# Reading mutations in a nanobody against VscW

The target is VscW from the Vibrio harveyi group.

Target sequence: MSVNGVDGFDTQSQASVYGWVSVDGYFPPSITSLEVEICKIIDNQCFKSASQSYQGVQLPVQYSFLIAPIQAGEGKMKIIGKLYSNGELVAEKEKNYLFLEGNKQENLILVPKINR

Starting nanobody, numbered sequentially along the chain: EVQVVESGGGLVQPGGSLRLSCAASGFTFSSSAVFVAWYRQAPGNQHERVAIINNDGETKYPDSVKGRFTISRDNAKNTGYLQMNSLKSEDTAVYYCARFVPDYELDDIYDYWGQGTQVTVSS

In silico complex, binder last:
């Protein structure tokens, strides 16, 4: 279903969603993996549509997805970045993305987890 | 308008040294939380990041240049530097300075790039 109505069929066959991922101001000493996920939102729940894993990286790094209309559900999506150090989630960020926006750069500034 | 300009490239013999500079202008605020990085690209290769420094002065290098390259920054002059020592023929590339500037009000990251400076290591 097209959210735009006028150009949702052919011009929305796929959307490129890409961006930089960074953590504010520091290099975690044992950071070894980044997971970037994009999910469709149905009834306020996130259902994974795609994800990419980056091992042994130092931020900032670039991520990229090609999203087909079937992966977008009703068109509400979230992009979620998660940074793991020694298998433990140490920083994350999510941003809303609307499939009708089409190709979009969405940069993520990951927020470190609180110690407690 | 933000501008990034590299300088200091040139022709040098193996074992030689070069110091690259990365001057930036047009920032509306201080460089807190700004990353400065150097990338290089040789013909037929992908971009490789060879150095990065954060606002606290912490640095990271890939193994290919560790011990030979040193990144530094002078926040008062809005300038980054790459000292390249013990240069090898495989260091021949166009070197690009990149600056990553977070905007916490807009929850976004701006990346600014210079046009590159050629470094050629040849007998």

Every structure and binding outcome here is a computed prediction rather than a measurement.

## Y104F

Y104F leaves the binder's predicted hold on the target about the same as that of the starting design, our first reference. In CDR3, Y104 lies against target D24 and I109 and hydrogen-bonds to D24. Phenylalanine keeps the packing without the bond, suggesting that the hydroxyl adds little. The reference keeps Y104.

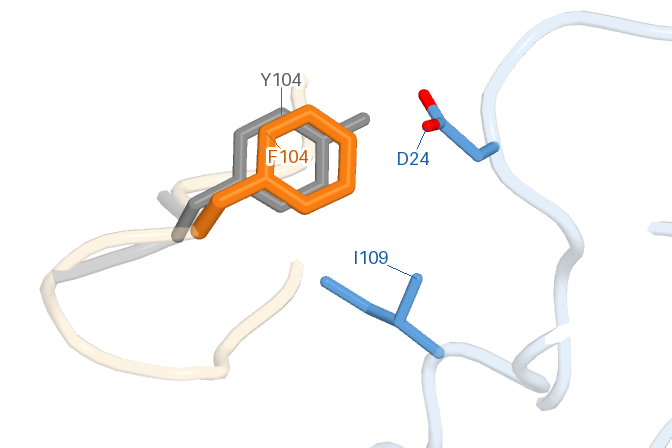
Y104F beside target D24 and I109, with the old side chain gray, the new one orange and target residues blue. Only one of the repeated predictions is pictured each time, with dashes for its possible hydrogen bonds; the text goes by what most predictions agree on, which may be fewer bonds.

## Y104R

Predicted binding strength for the Y104R variant is higher than for the reference. Arginine gives up target I109 but forms a salt bridge with target D24, whose negative charge probably favors it over either neutral ring. Binder P102 also gains contact with target D24 and I109, and binder D107 gains a salt bridge to target K95. This variant becomes the reference.

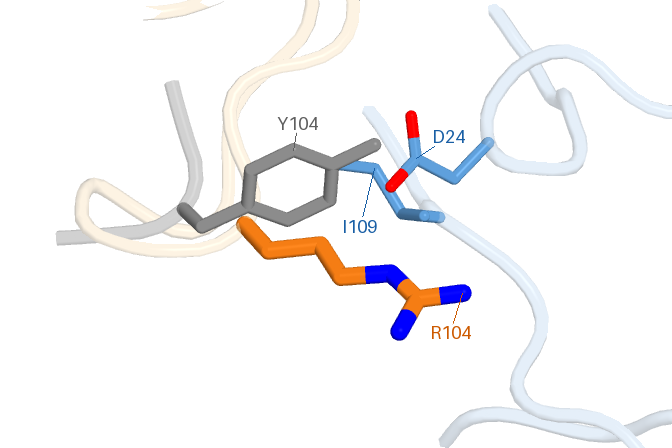
Y104R with target D24 and I109.

## I109H

For binder I109H, the prediction is a large regression from the reference. This CDR3 isoleucine nestles against target W20, V21, S22, N107 and I109, and its backbone hydrogen-bonds to N107. With histidine, the complex cannot be modeled reliably. A flat, polar ring plausibly fits poorly where a branched hydrocarbon sits, and isoleucine stays.

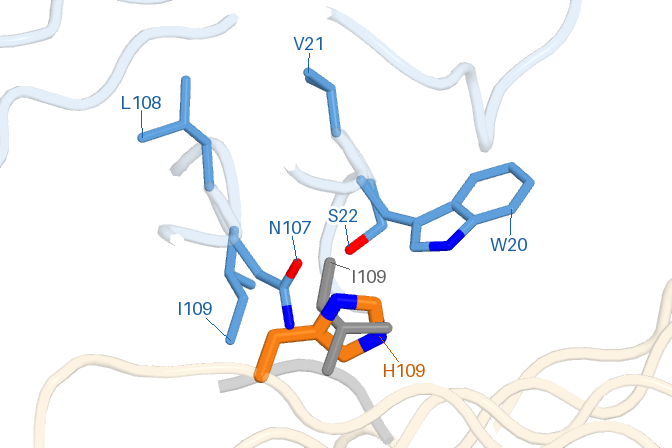
Binder I109H among target W20, V21, S22, N107 and I109.

## F35G

With F35G, the binder is predicted to bind far less tightly. F35, in CDR1, rests against target G25, F27 and P60. Glycine removes the whole side chain, and no dependable binding arrangement emerges. Lost nonpolar packing is a likely cause, perhaps with added backbone flexibility. F35 is retained.

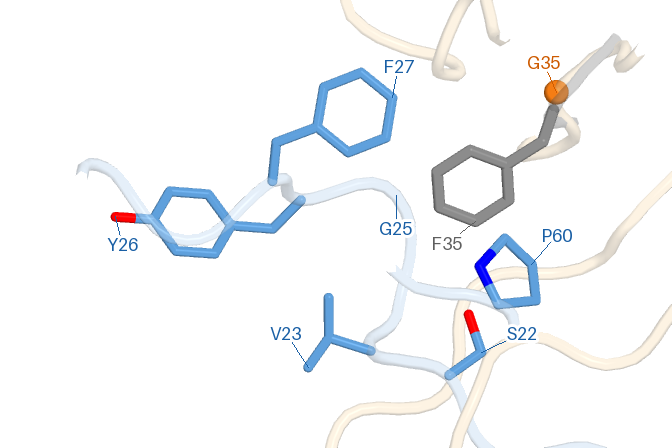
F35G, overlaid on the earlier design's pose, with target G25, F27 and P60.

## R104Y and D108E

The variant pairing R104Y with D108E has computed binding far weaker than the reference's. In the reference CDR3, R104 forms a salt bridge with target D24, and D108 hydrogen-bonds to target N107. The variant's placement is too uncertain to read contacts from. It reverses a favorable mutation, and the longer glutamate may also fit poorly, but their shares of the loss are unclear. Neither is kept.

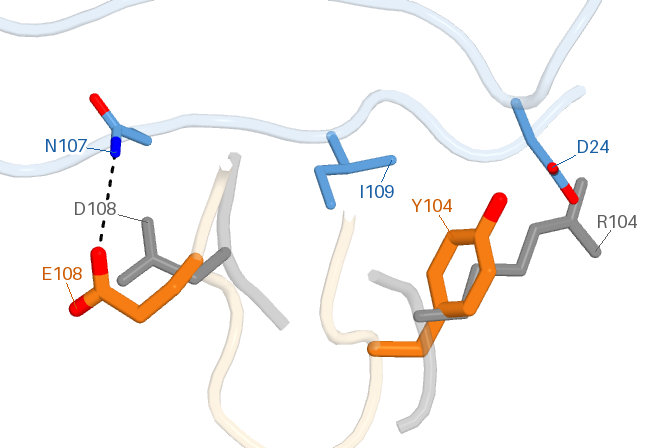
R104Y and D108E with target D24, N107 and I109.

## N54F

N54F leaves the binder's predicted grip much looser than the reference's. N54, in CDR2, sits against target F27. Although two aromatic rings can pack well together, this variant yields no trustworthy complex, possibly because the space accommodates only a smaller side chain. N54 stays.

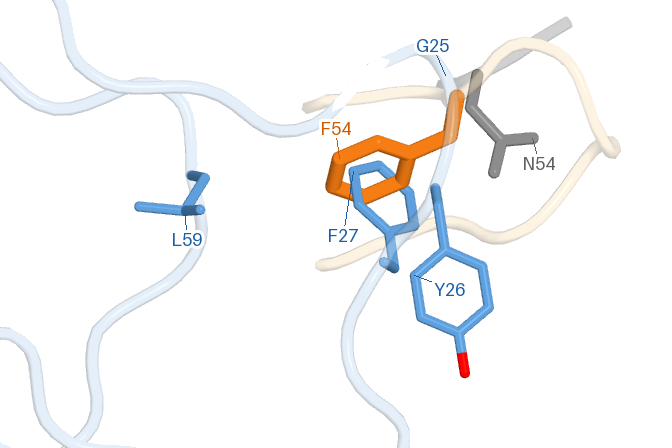
N54F, overlaid on the earlier design's pose, with target G25, Y26, F27 and L59.

## P102L

Modeled binding strength for the P102L variant is higher than for the reference. Both residues touch target D24 and I109, but leucine may fill the space better or relax the CDR3 backbone. Binder E58 gains a hydrogen bond to the backbone of target F27, while packing elsewhere against target G25, Q58 and S22 is lost. P102L joins Y104R in the reference.

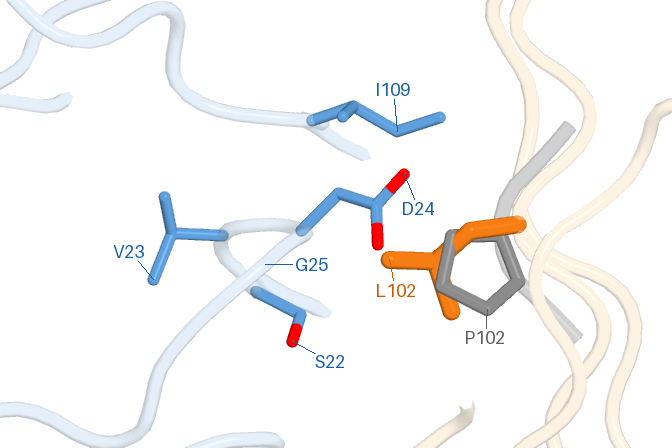
P102L with target S22, V23, D24, G25 and I109.

## D56W and E58M

D56W with E58M marks a predicted regression from the reference. In CDR2, W56 leans on target G25, which aspartate only grazes. M58 still touches target F27 but loses glutamate's hydrogen bond to its backbone. That loss may outweigh the packing gained here and elsewhere, though neither mutation is tested alone. Both are dropped.

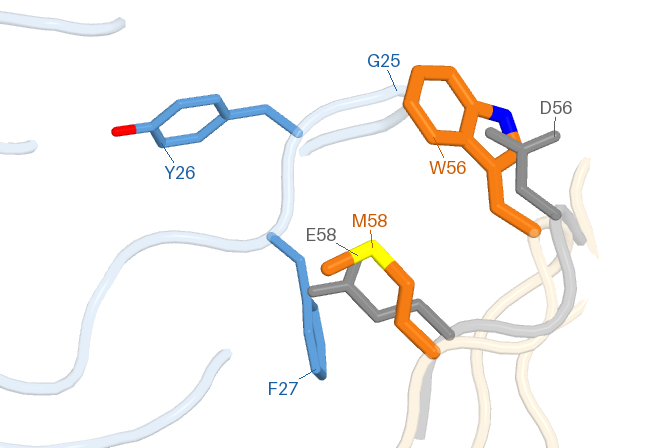
D56W and E58M with target G25, Y26 and F27.

## A33S and K60L

With A33S and K60L, the binder is expected to bind more tightly. In CDR1, A33 scarcely reaches target D24, whereas serine hydrogen-bonds to it. In CDR2, leucine keeps lysine's contact with target F27 and removes a charge beside that nonpolar ring. Either change or both could explain the gain, and both enter the reference.

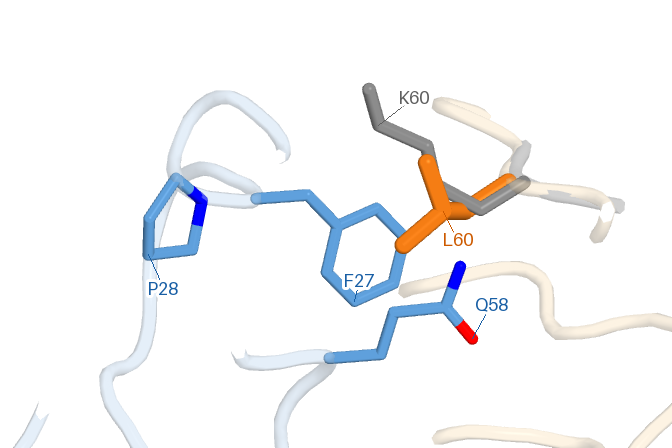
K60L with target F27, P28 and Q58.

## E58F and T59M

For the variant combining E58F and T59M, predicted binding is weaker than the reference's. F58 keeps contact with target F27 and trades target Y26 for P29, but cannot hydrogen-bond to the F27 backbone. Binder T59 only brushes F27, and M59 makes no lasting target contact. Losing E58's bond is again a plausible cause, though an effect of T59M cannot be excluded. Neither is carried forward.

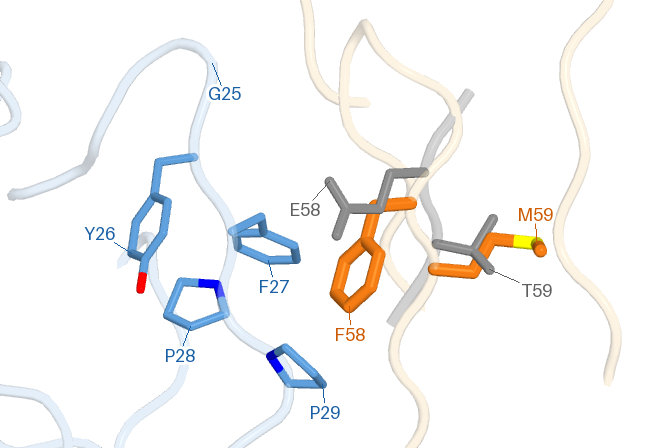
E58F and T59M with target Y26, F27 and P29.

## D56F

D56F leaves the predicted hold about as it is in the reference. Like tryptophan earlier, phenylalanine turns a glancing contact with target G25 into packing, and binder R49 gains a hydrogen bond to the backbone of target Q58. These additions apparently bring no net benefit, so D56 remains.

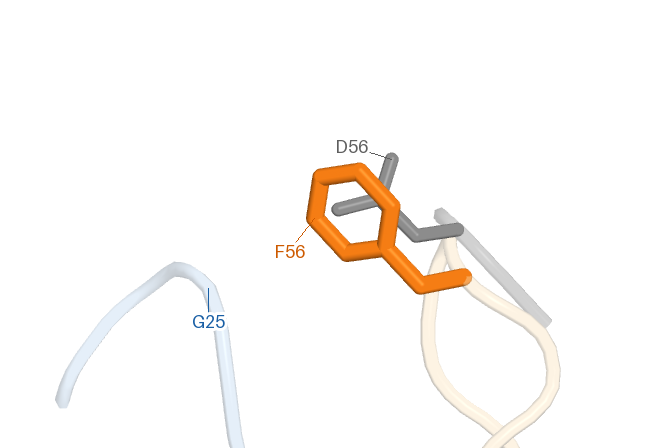
D56F beside target G25.

## I52T

Computed binding strength for the I52T variant is lower than for the reference. I52, in CDR2, fits against target F27 and P60, while the smaller, polar threonine merely skims target Q58 and L59. Binder F35 and N54 also lose their packing with F27, and binder E58 its hydrogen bond. Isoleucine seems to support this whole cluster, and it is kept.

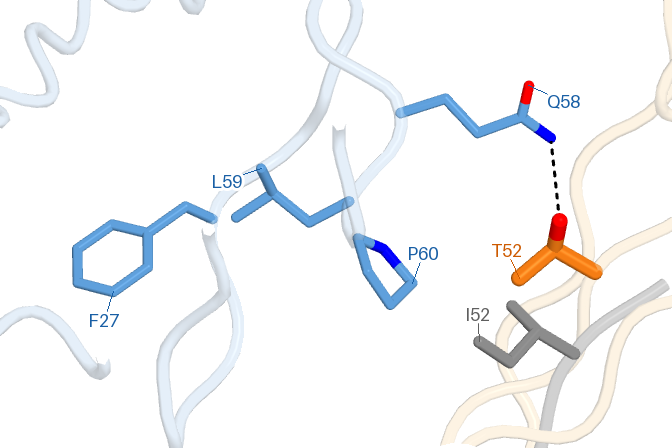
I52T with target F27, Q58, L59 and P60.

## D107G

For D107G, the prediction is a steep decline from the reference. D107, in CDR3, forms salt bridges with target K93 and K95, plus a backbone hydrogen bond to K95. The glycine variant cannot be placed on the target with confidence, probably because it lacks the complementary charge and loosens the loop. D107 stays.

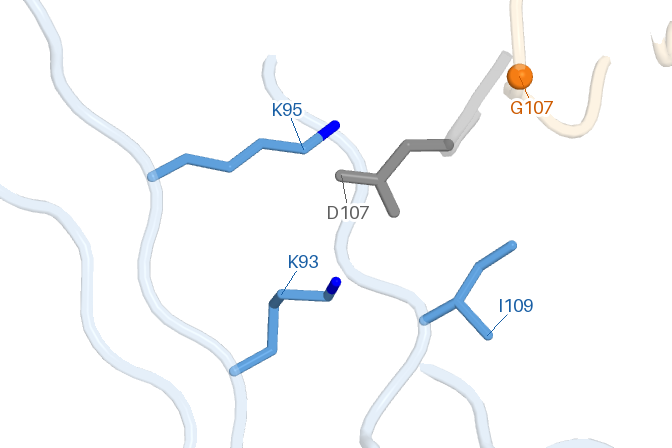
D107G, overlaid on the earlier design's pose, with target K93, K95 and I109.

## L102Y

With L102Y, the binder is predicted to bind less tightly. Tyrosine retains leucine's contacts with target D24 and I109 and adds packing and a hydrogen bond with target S22. However, binder F35 loses target P60, and binder E58 loses its bond to target F27. The larger ring may shift the binder at the expense of those contacts. The reference keeps L102.

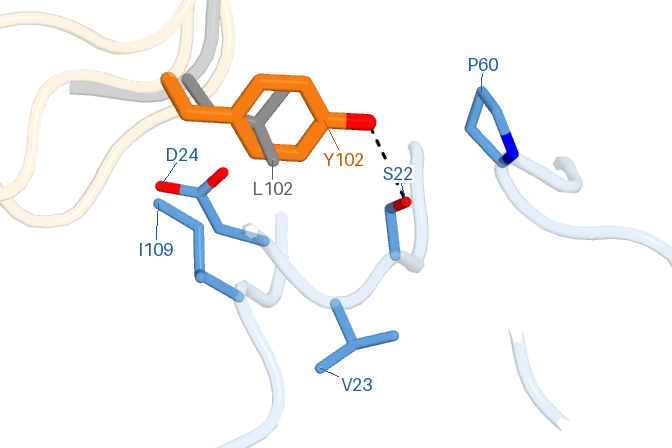
L102Y with target S22, D24, P60 and I109.

## D108S

The D108S variant's modeled binding is weaker than that of the reference. Serine, like aspartate, hydrogen-bonds to target N107, and binder I109 gains contact with target S22, so the contacts do not explain the decline. D108 is retained.

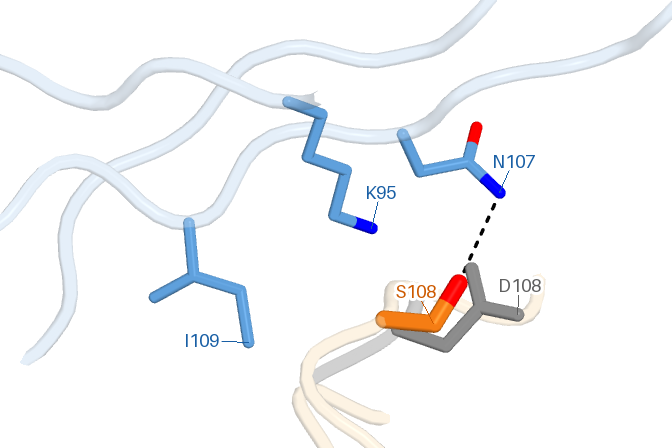
D108S with target K95, N107 and I109.

## Y61R

Y61R leaves the binder's expected hold roughly unchanged. Neither side chain at this CDR2 position touches the target consistently, which probably explains why such different chemistry is tolerated. The reference keeps Y61.

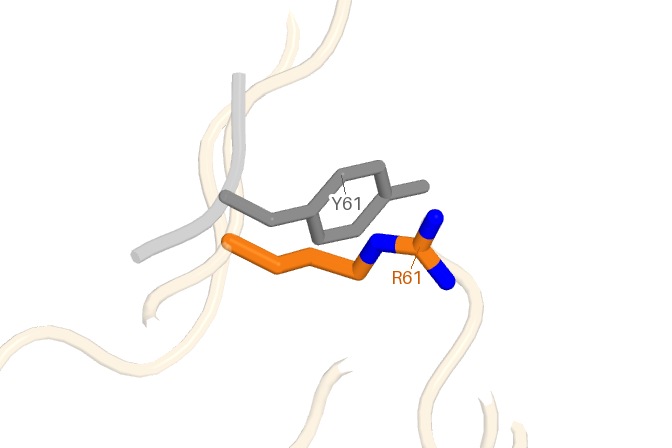
Close-up of Y61R, with no target residue near enough to draw.

## The best design and what VscW favors

The best design in this series carries A33S, K60L, P102L and Y104R. Its interface is modeled with confidence, and its predicted binding is far stronger than the starting design's.

Final sequence: EVQVVESGGGLVQPGGSLRLSCAASGFTFSSSSVFVAWYRQAPGNQHERVAIINNDGETLYPDSVKGRFTISRDNAKNTGYLQMNSLKSEDTAVYYCARFVLDRELDDIYDYWGQGTQVTVSS

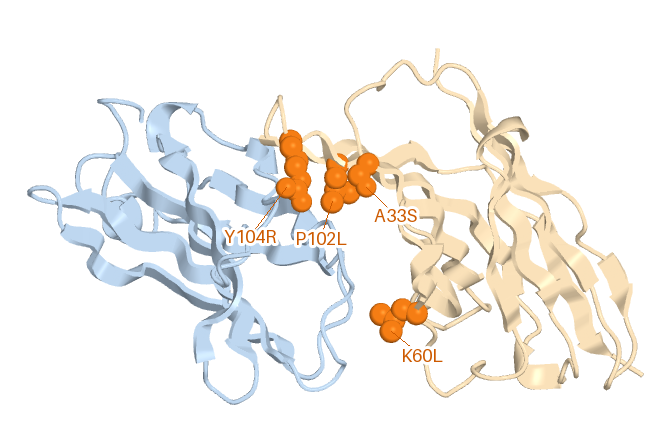
The whole final complex, with the target pale blue, the binder pale orange and side chains that differ from the start as orange spheres.

Around target F27 and P60, the predictions favor closely fitted nonpolar side chains: aromatic F35 and branched I52 on the binder, bordered by compact N54 and hydrogen-bonding E58. Binder L60 also meets F27, though its benefit is seen only together with S33. Framework R49 adds hydrogen bonds to target Q58 and L59.

At target D24, they favor a positive charge at binder 104, alongside a medium-sized aliphatic residue at 102 and possibly a small hydrogen-bond donor at 33. Target W20 is covered by binder F100, I109 and D111, with isoleucine strongly preferred over histidine at 109. Target K93 and K95 call for an acid at binder 107, and aspartate is the best residue tried at binder 108, facing target N107.

The predictions argue against glycine at binder 35 or 107, polar replacements at 52 or 109, and large rings at 54 or 102. Replacing E58 with a nonpolar residue also looks unfavorable, although it is tested only in pairs. Overall, they favor matching charge and shape while preserving the existing contacts, since extra contact alone does not reliably improve predicted binding.